The starting design was a 64-residue helical minibinder against nucleoside diphosphate kinase from an Elusimicrobiota bacterium. The binding effects described here come from predicted structures, and none was measured.

Target sequence: MAKEISCVIVKPDGVGKSVVGKIIDRLEGEGFRLLAARMIRPTAERMGEFYAEHRGKPFYEGLLKFITTGPAVVTVWEGENVISRVRALIGATDPKKAAPGTFRGQWGTDNRRNLVHASDSPSSGARETAFFFTPEELAPYDPALWSRPEFAPPSA

Starting binder: SEEAVKKIAKAIKKVLNNGKLSDKKKFYQLLELAMRARYYYDETGDKRFRDLLKIIFKEMKKLE

Modelled complex:
Amino acid sequence: MAKEISCVIVKPDGVGKSVVGKIIDRLEGEGFRLLAARMIRPTAERMGEFYAEHRGKPFYEGLLKFITTGPAVVTVWEGENVISRVRALIGATDPKKAAPGTFRGQWGTDNRRNLVHASDSPSSGARETAFFFTPEELAPYDPALWSRPEFAPPSA
Amino acid sequence: SEEAVKKIAKAIKKVLNNGKLSDKKKFYQLLELAMRARYYYDETGDKRFRDLLKIIFKEMKKLE
């Protein structure tokens, strides 16, 4: 894999607001390649480990309660500078401070219920991707393979 | 489980010591090993896989 990867998670508020498709559409429109996608039912145990760096902070328990209120959609994206470019599309952590055209500016609620998570570095993208997907689930693919003539129906 | 720990540990050293791999190629080969170690940790609870993950991600941070 020659390009950066980012793990982008639509949180339960984003699922509840029905913006999963809008987020995916916007990311594909940037030219990023979708490598994996799964809807999950977050548990406190799994997300406690995902957010382990926040253990002991005053907001940690509330974050776990929020993130387990409903389904989340986990996606992995490949692209040039995908880490910084996705984060720019998402907007500031606090939706009240996020620019109006960003995901959080449009659909976020507050700094806990802030719609979406995205990896903040190549190494965090790797760690977060490995948390949710196996190598088999993330295998590279040729985006044009389907279009080769051998996959056409017989000529009429 | 112990065989899988040893296999992954050897593979990490092989990637890091491969002078023919660019830093970017090392990074993504280490990612594959991290995904495998994570899978085994989730399946078994064996903390040695978690220890391997810590090593892998520390090395990946040096390469990014």

The binder laid its second and third helices against the target helix that runs from Pro122 to Phe131. Binder Phe27, Leu31, Met35, Phe57 and Met60 made a largely nonpolar surface there, while Lys24 and Tyr28 reached the target's N-terminus. At the edges, binder Arg36, Arg38 and Asp42 formed salt bridges with target Glu136, Glu49 and Arg46, respectively, and the terminal Glu64 hydrogen-bonded to target Ser123. Each new design was made from, and compared with, the best so far, which I call the template.

## Design 1

With Y39S and E64S, predicted binding weakened sharply. Binder Tyr39 had rested on target Thr134, which serine only grazed. Ser64 still met target Pro122 but lost glutamate's hydrogen bonds to the backbone and side chain of Ser123, probably for lack of reach. Binder Lys24 also lost its bond to target Ala2.

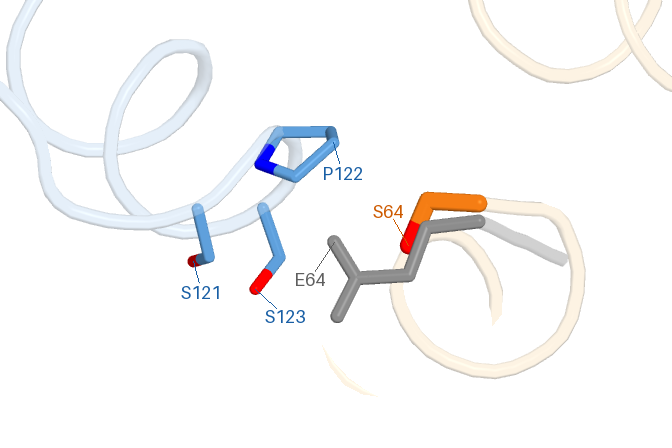
E64S beside target Ser121, Pro122 and Ser123, with the old side chain gray, the new one orange and target residues blue. These views use one predicted model apiece and draw its polar contacts as dashes; the text counts only contacts that most of the models share.

## Design 2

Relative to the template, Y28H and L31V seemed to strongly disfavor the modelled complex. His28 gave up tyrosine's hydrogen bond to the target's Lys3 backbone and hardly reached Met1, although Val31 still met target Ala126. Binder Lys24, Phe27 and Glu32 lost contacts too, suggesting that the smaller side chains seated helix 2 less well.

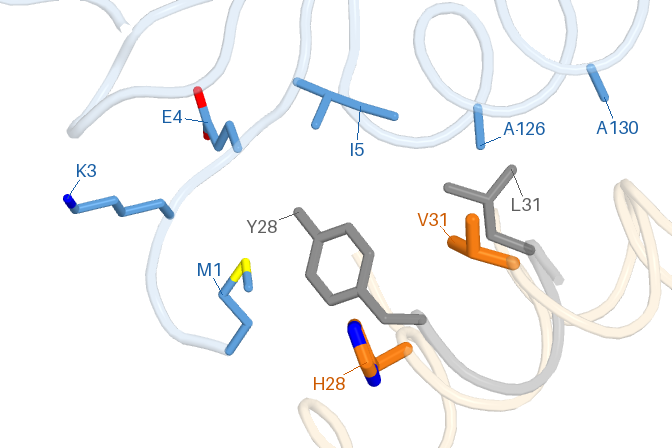
Y28H and L31V near target Met1, Lys3, Ile5 and Ala126.

## Design 3

Carrying R38Q and F57M, the binder was predicted to underperform the template. Gln38 stayed against target Ala130 and Phe131, shedding both the salt bridge to Glu49 and the likely repulsion from Arg46. Met57 kept phenylalanine's contact with target Arg127, while binder Tyr28 and Tyr39 lost packing. Neither edit could be blamed individually.

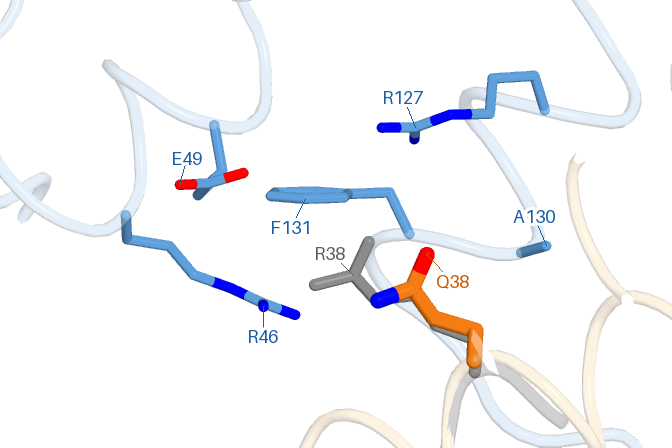
R38Q among target Arg46, Glu49, Ala130 and Phe131.

## Design 4

Per the model, K24V, Y28H, R38F and F57L probably lowered affinity a great deal. The binder could not be placed reliably, so its new contacts were unknown. The edits removed side chains that had bonded to the target's N-terminal backbone and Glu49, and shrank the one against Arg127.

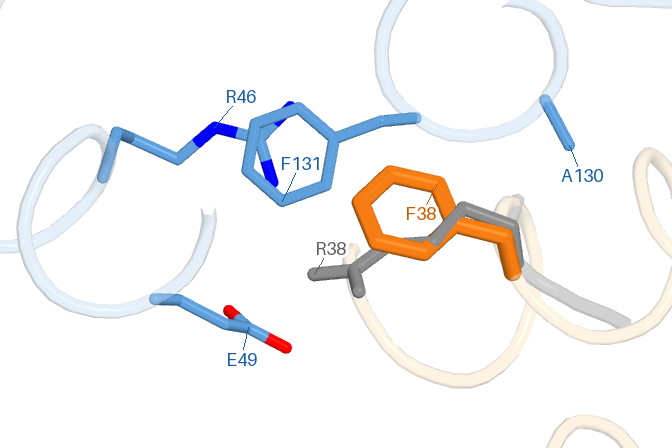
R38F, laid onto the template's pose, near target Arg46, Glu49, Ala130 and Phe131.

## Design 5

What K25E and Y39Q produced was tighter predicted binding, and this became the template. Gln39 lay against target Thr134 as tyrosine had, so an aromatic ring appeared unnecessary there. Binder position 25 made no lasting target contact before or after. The contacts did not explain the gain.

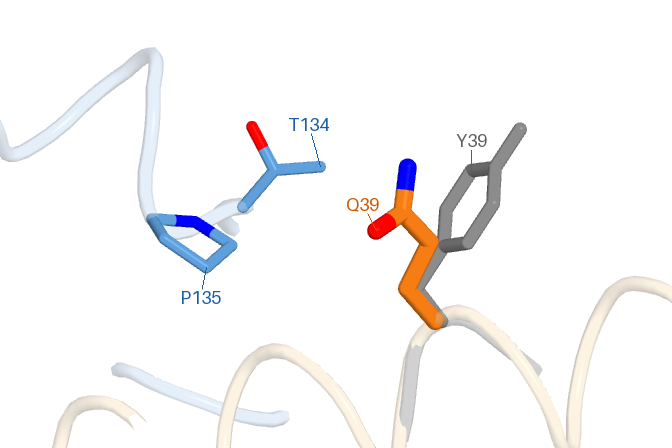
Y39Q beside target Thr134 and Pro135.

## Design 6

Applied to the template, F27A and E64L heavily disfavored computed binding. The binder's Phe27 ring had covered target Pro122, Ser123 and Ala126, and alanine held none of them. Leu64 touched target Pro122, but its side chain could not hydrogen-bond to Ser123. Binder Lys61 settled against that serine, apparently a poor substitute.

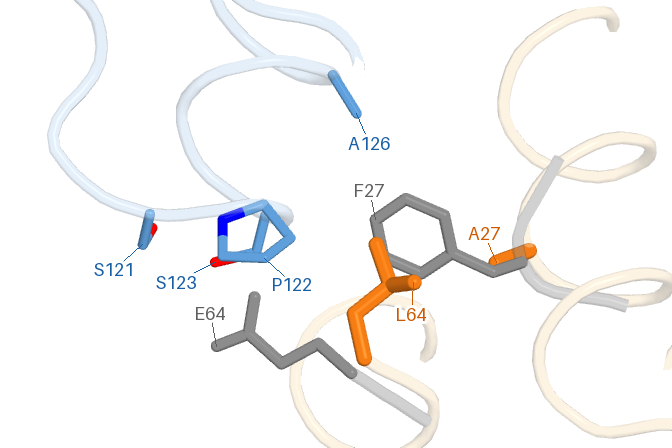
E64L and F27A near target Pro122, Ser123 and Ala126.

## Design 7

With K61M and E64Y, modelled binding fell steeply. Met61 sat closer against target Ser123 than lysine had, and Tyr64 covered Pro122 and Ser123 without glutamate's hydrogen bonds. Binder Phe27 traded those two residues for target Ile5, Tyr28 gained a bond to target Glu78, and Lys24 lost its backbone bond. Packing, it seemed, could not replace the polar grip on Ser123.

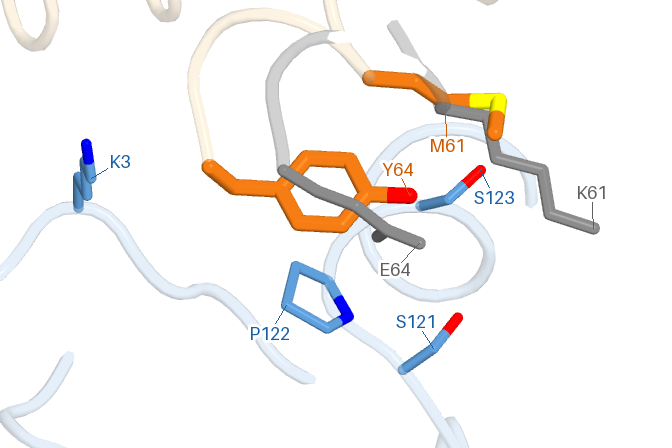
E64Y and K61M around target Ser121, Pro122 and Ser123.

## Design 8

Against the template, F27L, E32N, A34R and D42E appeared to make the predicted complex far less favorable. No dependable pose emerged. In the template, binder Ala34 just brushed target Ala130, so arginine may have crowded that spot. Losing the Phe27 ring or lengthening the binder's partner for target Arg46 could also have mattered.

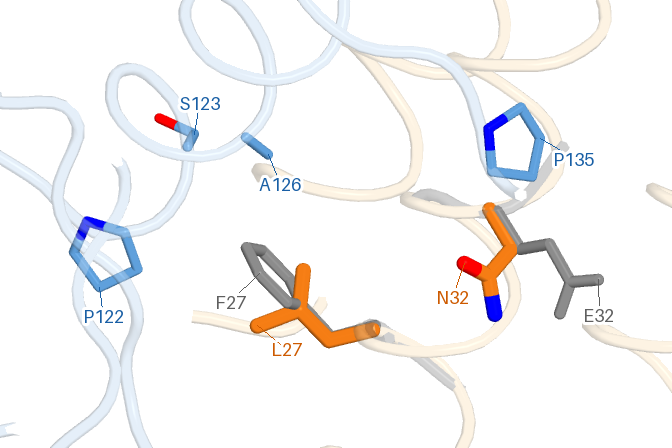
F27L and E32N, laid onto the template's pose, near target Pro122, Ser123, Ala126 and Pro135.

## Design 9

With Q29K and R36Y included, the binder was expected to fall short of the template. Tyr36 kept arginine's contact with target Pro135 but could not form its salt bridge to Glu136. Binder position 29 engaged the target in neither form, making the lost charge pair the likelier cause.

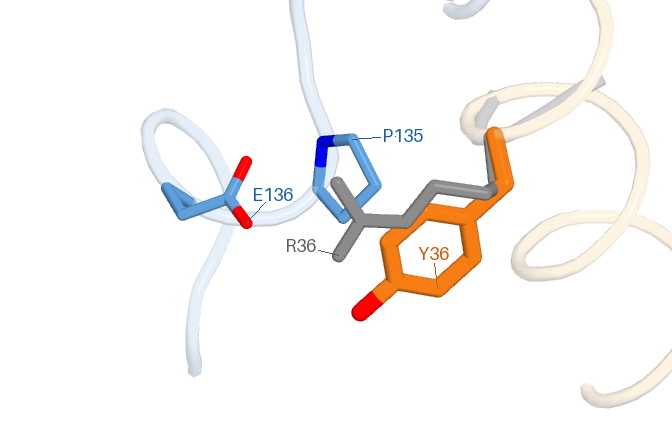
R36Y beside target Pro135 and Glu136.

## Design 10

By the model's account, A34I, R38L, Y41N and D42E probably cut affinity severely. The binding mode became uncertain. These edits clustered opposite target Arg46, Glu49 and Ala130, removing one salt bridge, altering another's reach and again enlarging binder Ala34. Their effects could not be separated.

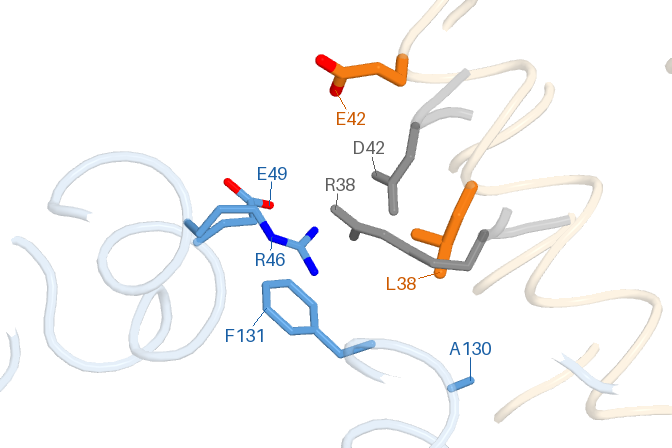
R38L and D42E near target Arg46, Glu49, Ala130 and Phe131.

## Design 11

What R36Y and D51A gave was weaker predicted binding. Tyr36 again met target Pro135 without the bridge to Glu136. Binder position 51 had no persistent target contact either way, though binder Arg50 now approached the like-charged target Arg55. A repeat loss with a different companion edit strengthened the case for arginine at 36.

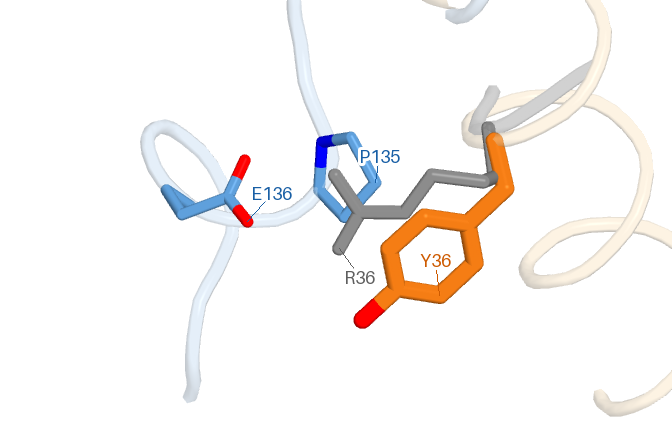
R36Y next to target Pro135 and Glu136.

## Design 12

Introduced into the template, K24L, Y28V, R38S and E64L strongly disfavored modelled binding. The model found no convincing placement. All four original side chains had made polar bonds, to target Ala2, Lys3, Glu49 and Ser123 respectively, and stripping them together plausibly left too little to orient the binder.

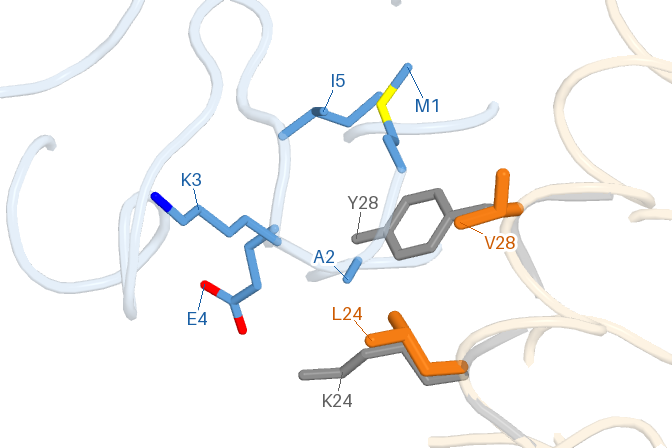
Y28V and K24L, laid onto the template's pose, near target Met1, Ala2, Lys3 and Ile5.

## Design 13

With R36I and K61E, predicted binding dropped markedly. Ile36 lost the bridge to target Glu136 and, unlike tyrosine, scarcely reached Pro135. Glu61 only skimmed target Ser123, as lysine had, and binder Lys24 lost its bond to target Ala2. Position 36 seemed to need length as well as charge, though K61E may have contributed.

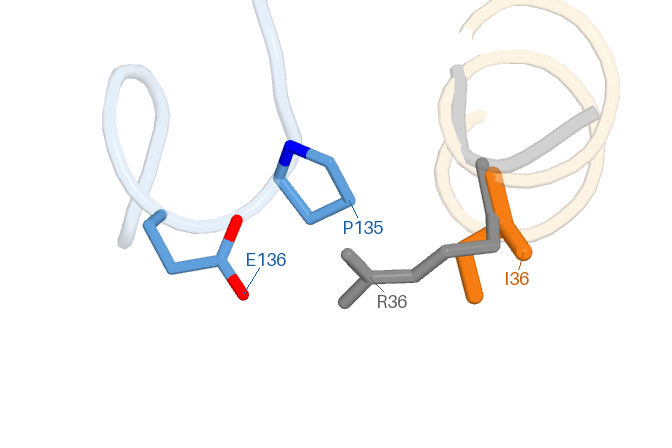
R36I beside target Pro135 and Glu136.

## Design 14

Compared with the template, F57Q and E64V seemed to greatly disfavor the computed complex. Its geometry was too uncertain to read. Binder Phe57 had lain against target Ala126 and Arg127, and valine at 64 had no carboxylate to offer target Ser123, a lack shared by every earlier replacement there.

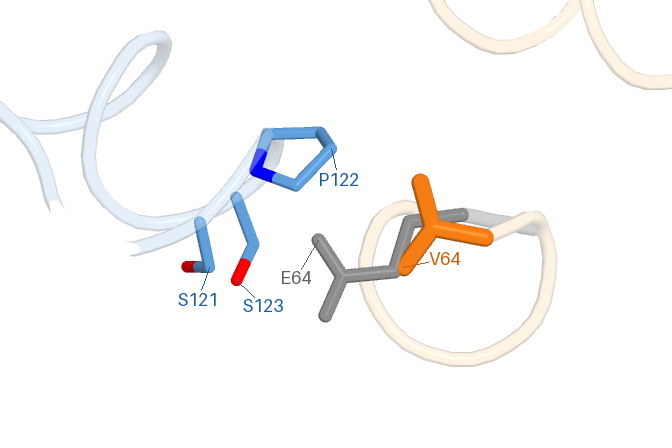
E64V, laid onto the template's pose, near target Ser121, Pro122 and Ser123.

## Design 15

Given E2D, K24E, R38Q and K58R, the binder was predicted to outbind the template, and so replaced it. Glu24 lost lysine's backbone bond and only brushed target Ala2 and Lys3, so that bond looked dispensable. Gln38 kept target Ala130 and Phe131, again giving up both the Glu49 bridge and the like-charge encounter with Arg46. Binder Asp42 now lay near target Glu49, while binder positions 2 and 58 made no stable contact.

Relief of repulsion may have helped, but R38Q had also appeared in the less favorable design 3, so it could not take the credit alone.

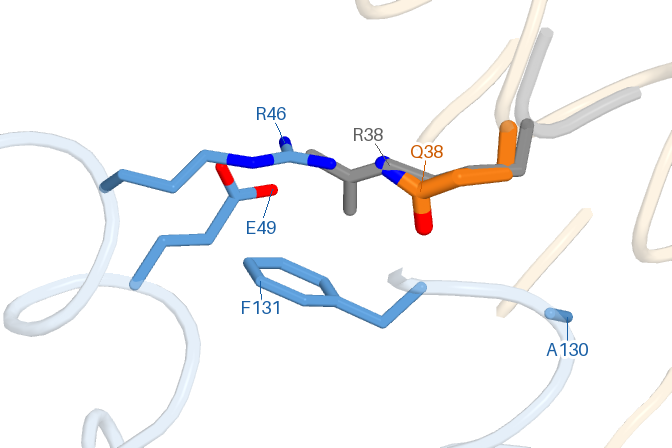
R38Q near target Arg46, Glu49, Ala130 and Phe131.

## Design 16

Per the model, F57I and M60L probably boosted affinity, and both were carried forward. Ile57 held the contact with target Arg127, while Leu60 met Ser123 where methionine had met Ala126. Binder Phe27 exchanged target Ser123 for Ile5, Leu31 gained target Thr129, and Tyr28 switched its hydrogen bond from the target's Lys3 backbone to Glu78.

The compact, branched side chains may have let helix 2 settle better. Similar shifts of Phe27 and Tyr28 had not rescued design 7, which lacked Glu64.

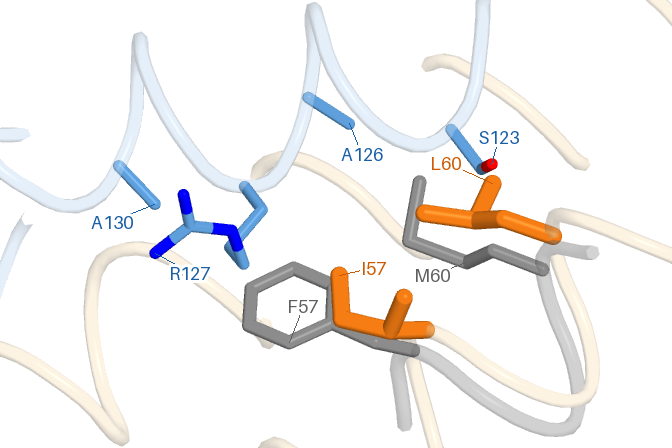
F57I and M60L near target Ser123, Ala126 and Arg127.

## Design 17

What A4P and I57D yielded was essentially unaltered predicted binding, and the template stayed. Asp57 replaced isoleucine's packing against target Arg127 with a salt bridge. Arginine offers both an aliphatic stem and a charged tip, so the exchange may have been even. Binder position 4 made no regular target contact in either form.

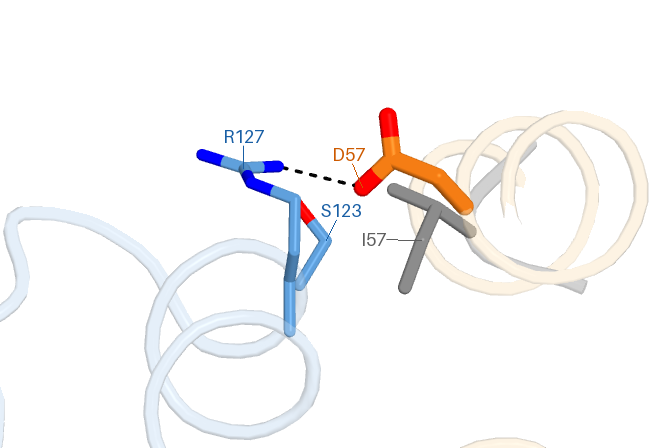
I57D beside target Ser123 and Arg127.

## Design 18

Applied to the template, E24V, L31Y, Q38I and Q39M were predicted to disfavor binding badly. No trustworthy arrangement was found. Binder Leu31 had nestled among target Ile5, Ala126 and Thr129, where tyrosine may have been too bulky, but the three accompanying swaps to nonpolar residues left the cause open.

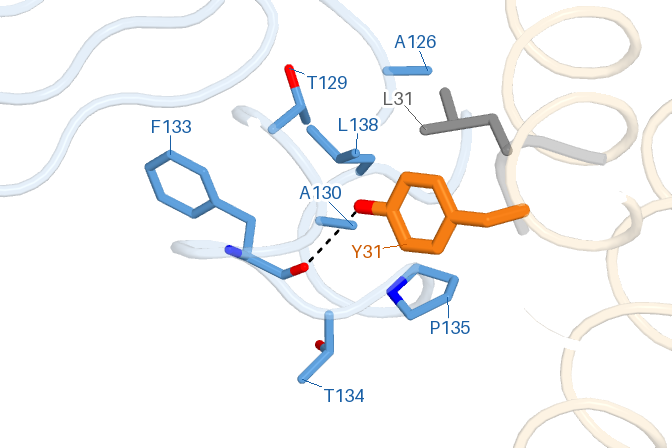
L31Y near target Ala126, Thr129, Ala130 and Phe133.

## Design 19

With Q39R and E64M, computed binding weakened greatly. The pose was again unresolved. Binder Gln39 had only lightly touched target Thr134 and Pro135, whereas Glu64 had hydrogen-bonded to target Ser123. Methionine cannot mimic that carboxylate, which made it the likelier culprit.

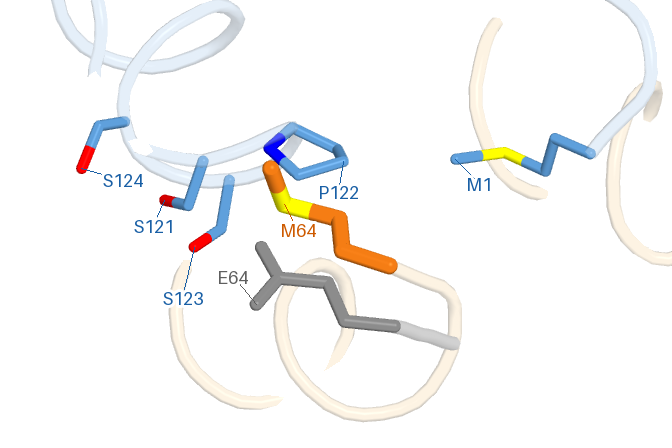
E64M, laid onto the template's pose, near target Pro122, Ser123 and Ser124.

## What the target wanted

Design 16 was the best overall, with a confidently modelled interface and far better predicted binding than the start. It carried E2D, K24E, K25E, R38Q, Y39Q, F57I, K58R and M60L.

Final binder: SDEAVKKIAKAIKKVLNNGKLSDEEKFYQLLELAMRAQQYYDETGDKRFRDLLKIIIRELKKLE

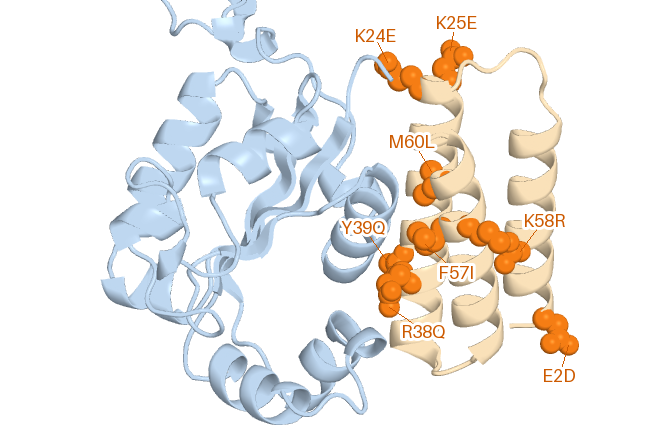
The final complex, with the target pale blue, the binder pale orange and side chains that differ from the start as orange spheres.

The predictions favored a snug nonpolar core: binder Phe27 and Leu31 over target Ile5 and Ala126, with Tyr28 bonding to target Glu78. Binder Met35, never varied, covered target Ala130, Thr134 and Pro135. On helix 3 they favored Leu60 against target Ser123, paired with isoleucine or aspartate at 57 facing target Arg127.

Around that core, they favored glutamate at binder position 64 for target Ser123, arginine at 36 for target Glu136, and aspartate at 42 for target Arg46. Neutral glutamines served at binder positions 38 and 39.

The changes to avoid were replacing the binder's Glu64 or Arg36, shrinking its rings at 27 and 28, resizing Leu31 and enlarging Ala34. Because edits always came in groups, these preferences remained inferences, best supported at positions 64 and 36, where every substitution accompanied weaker predicted binding.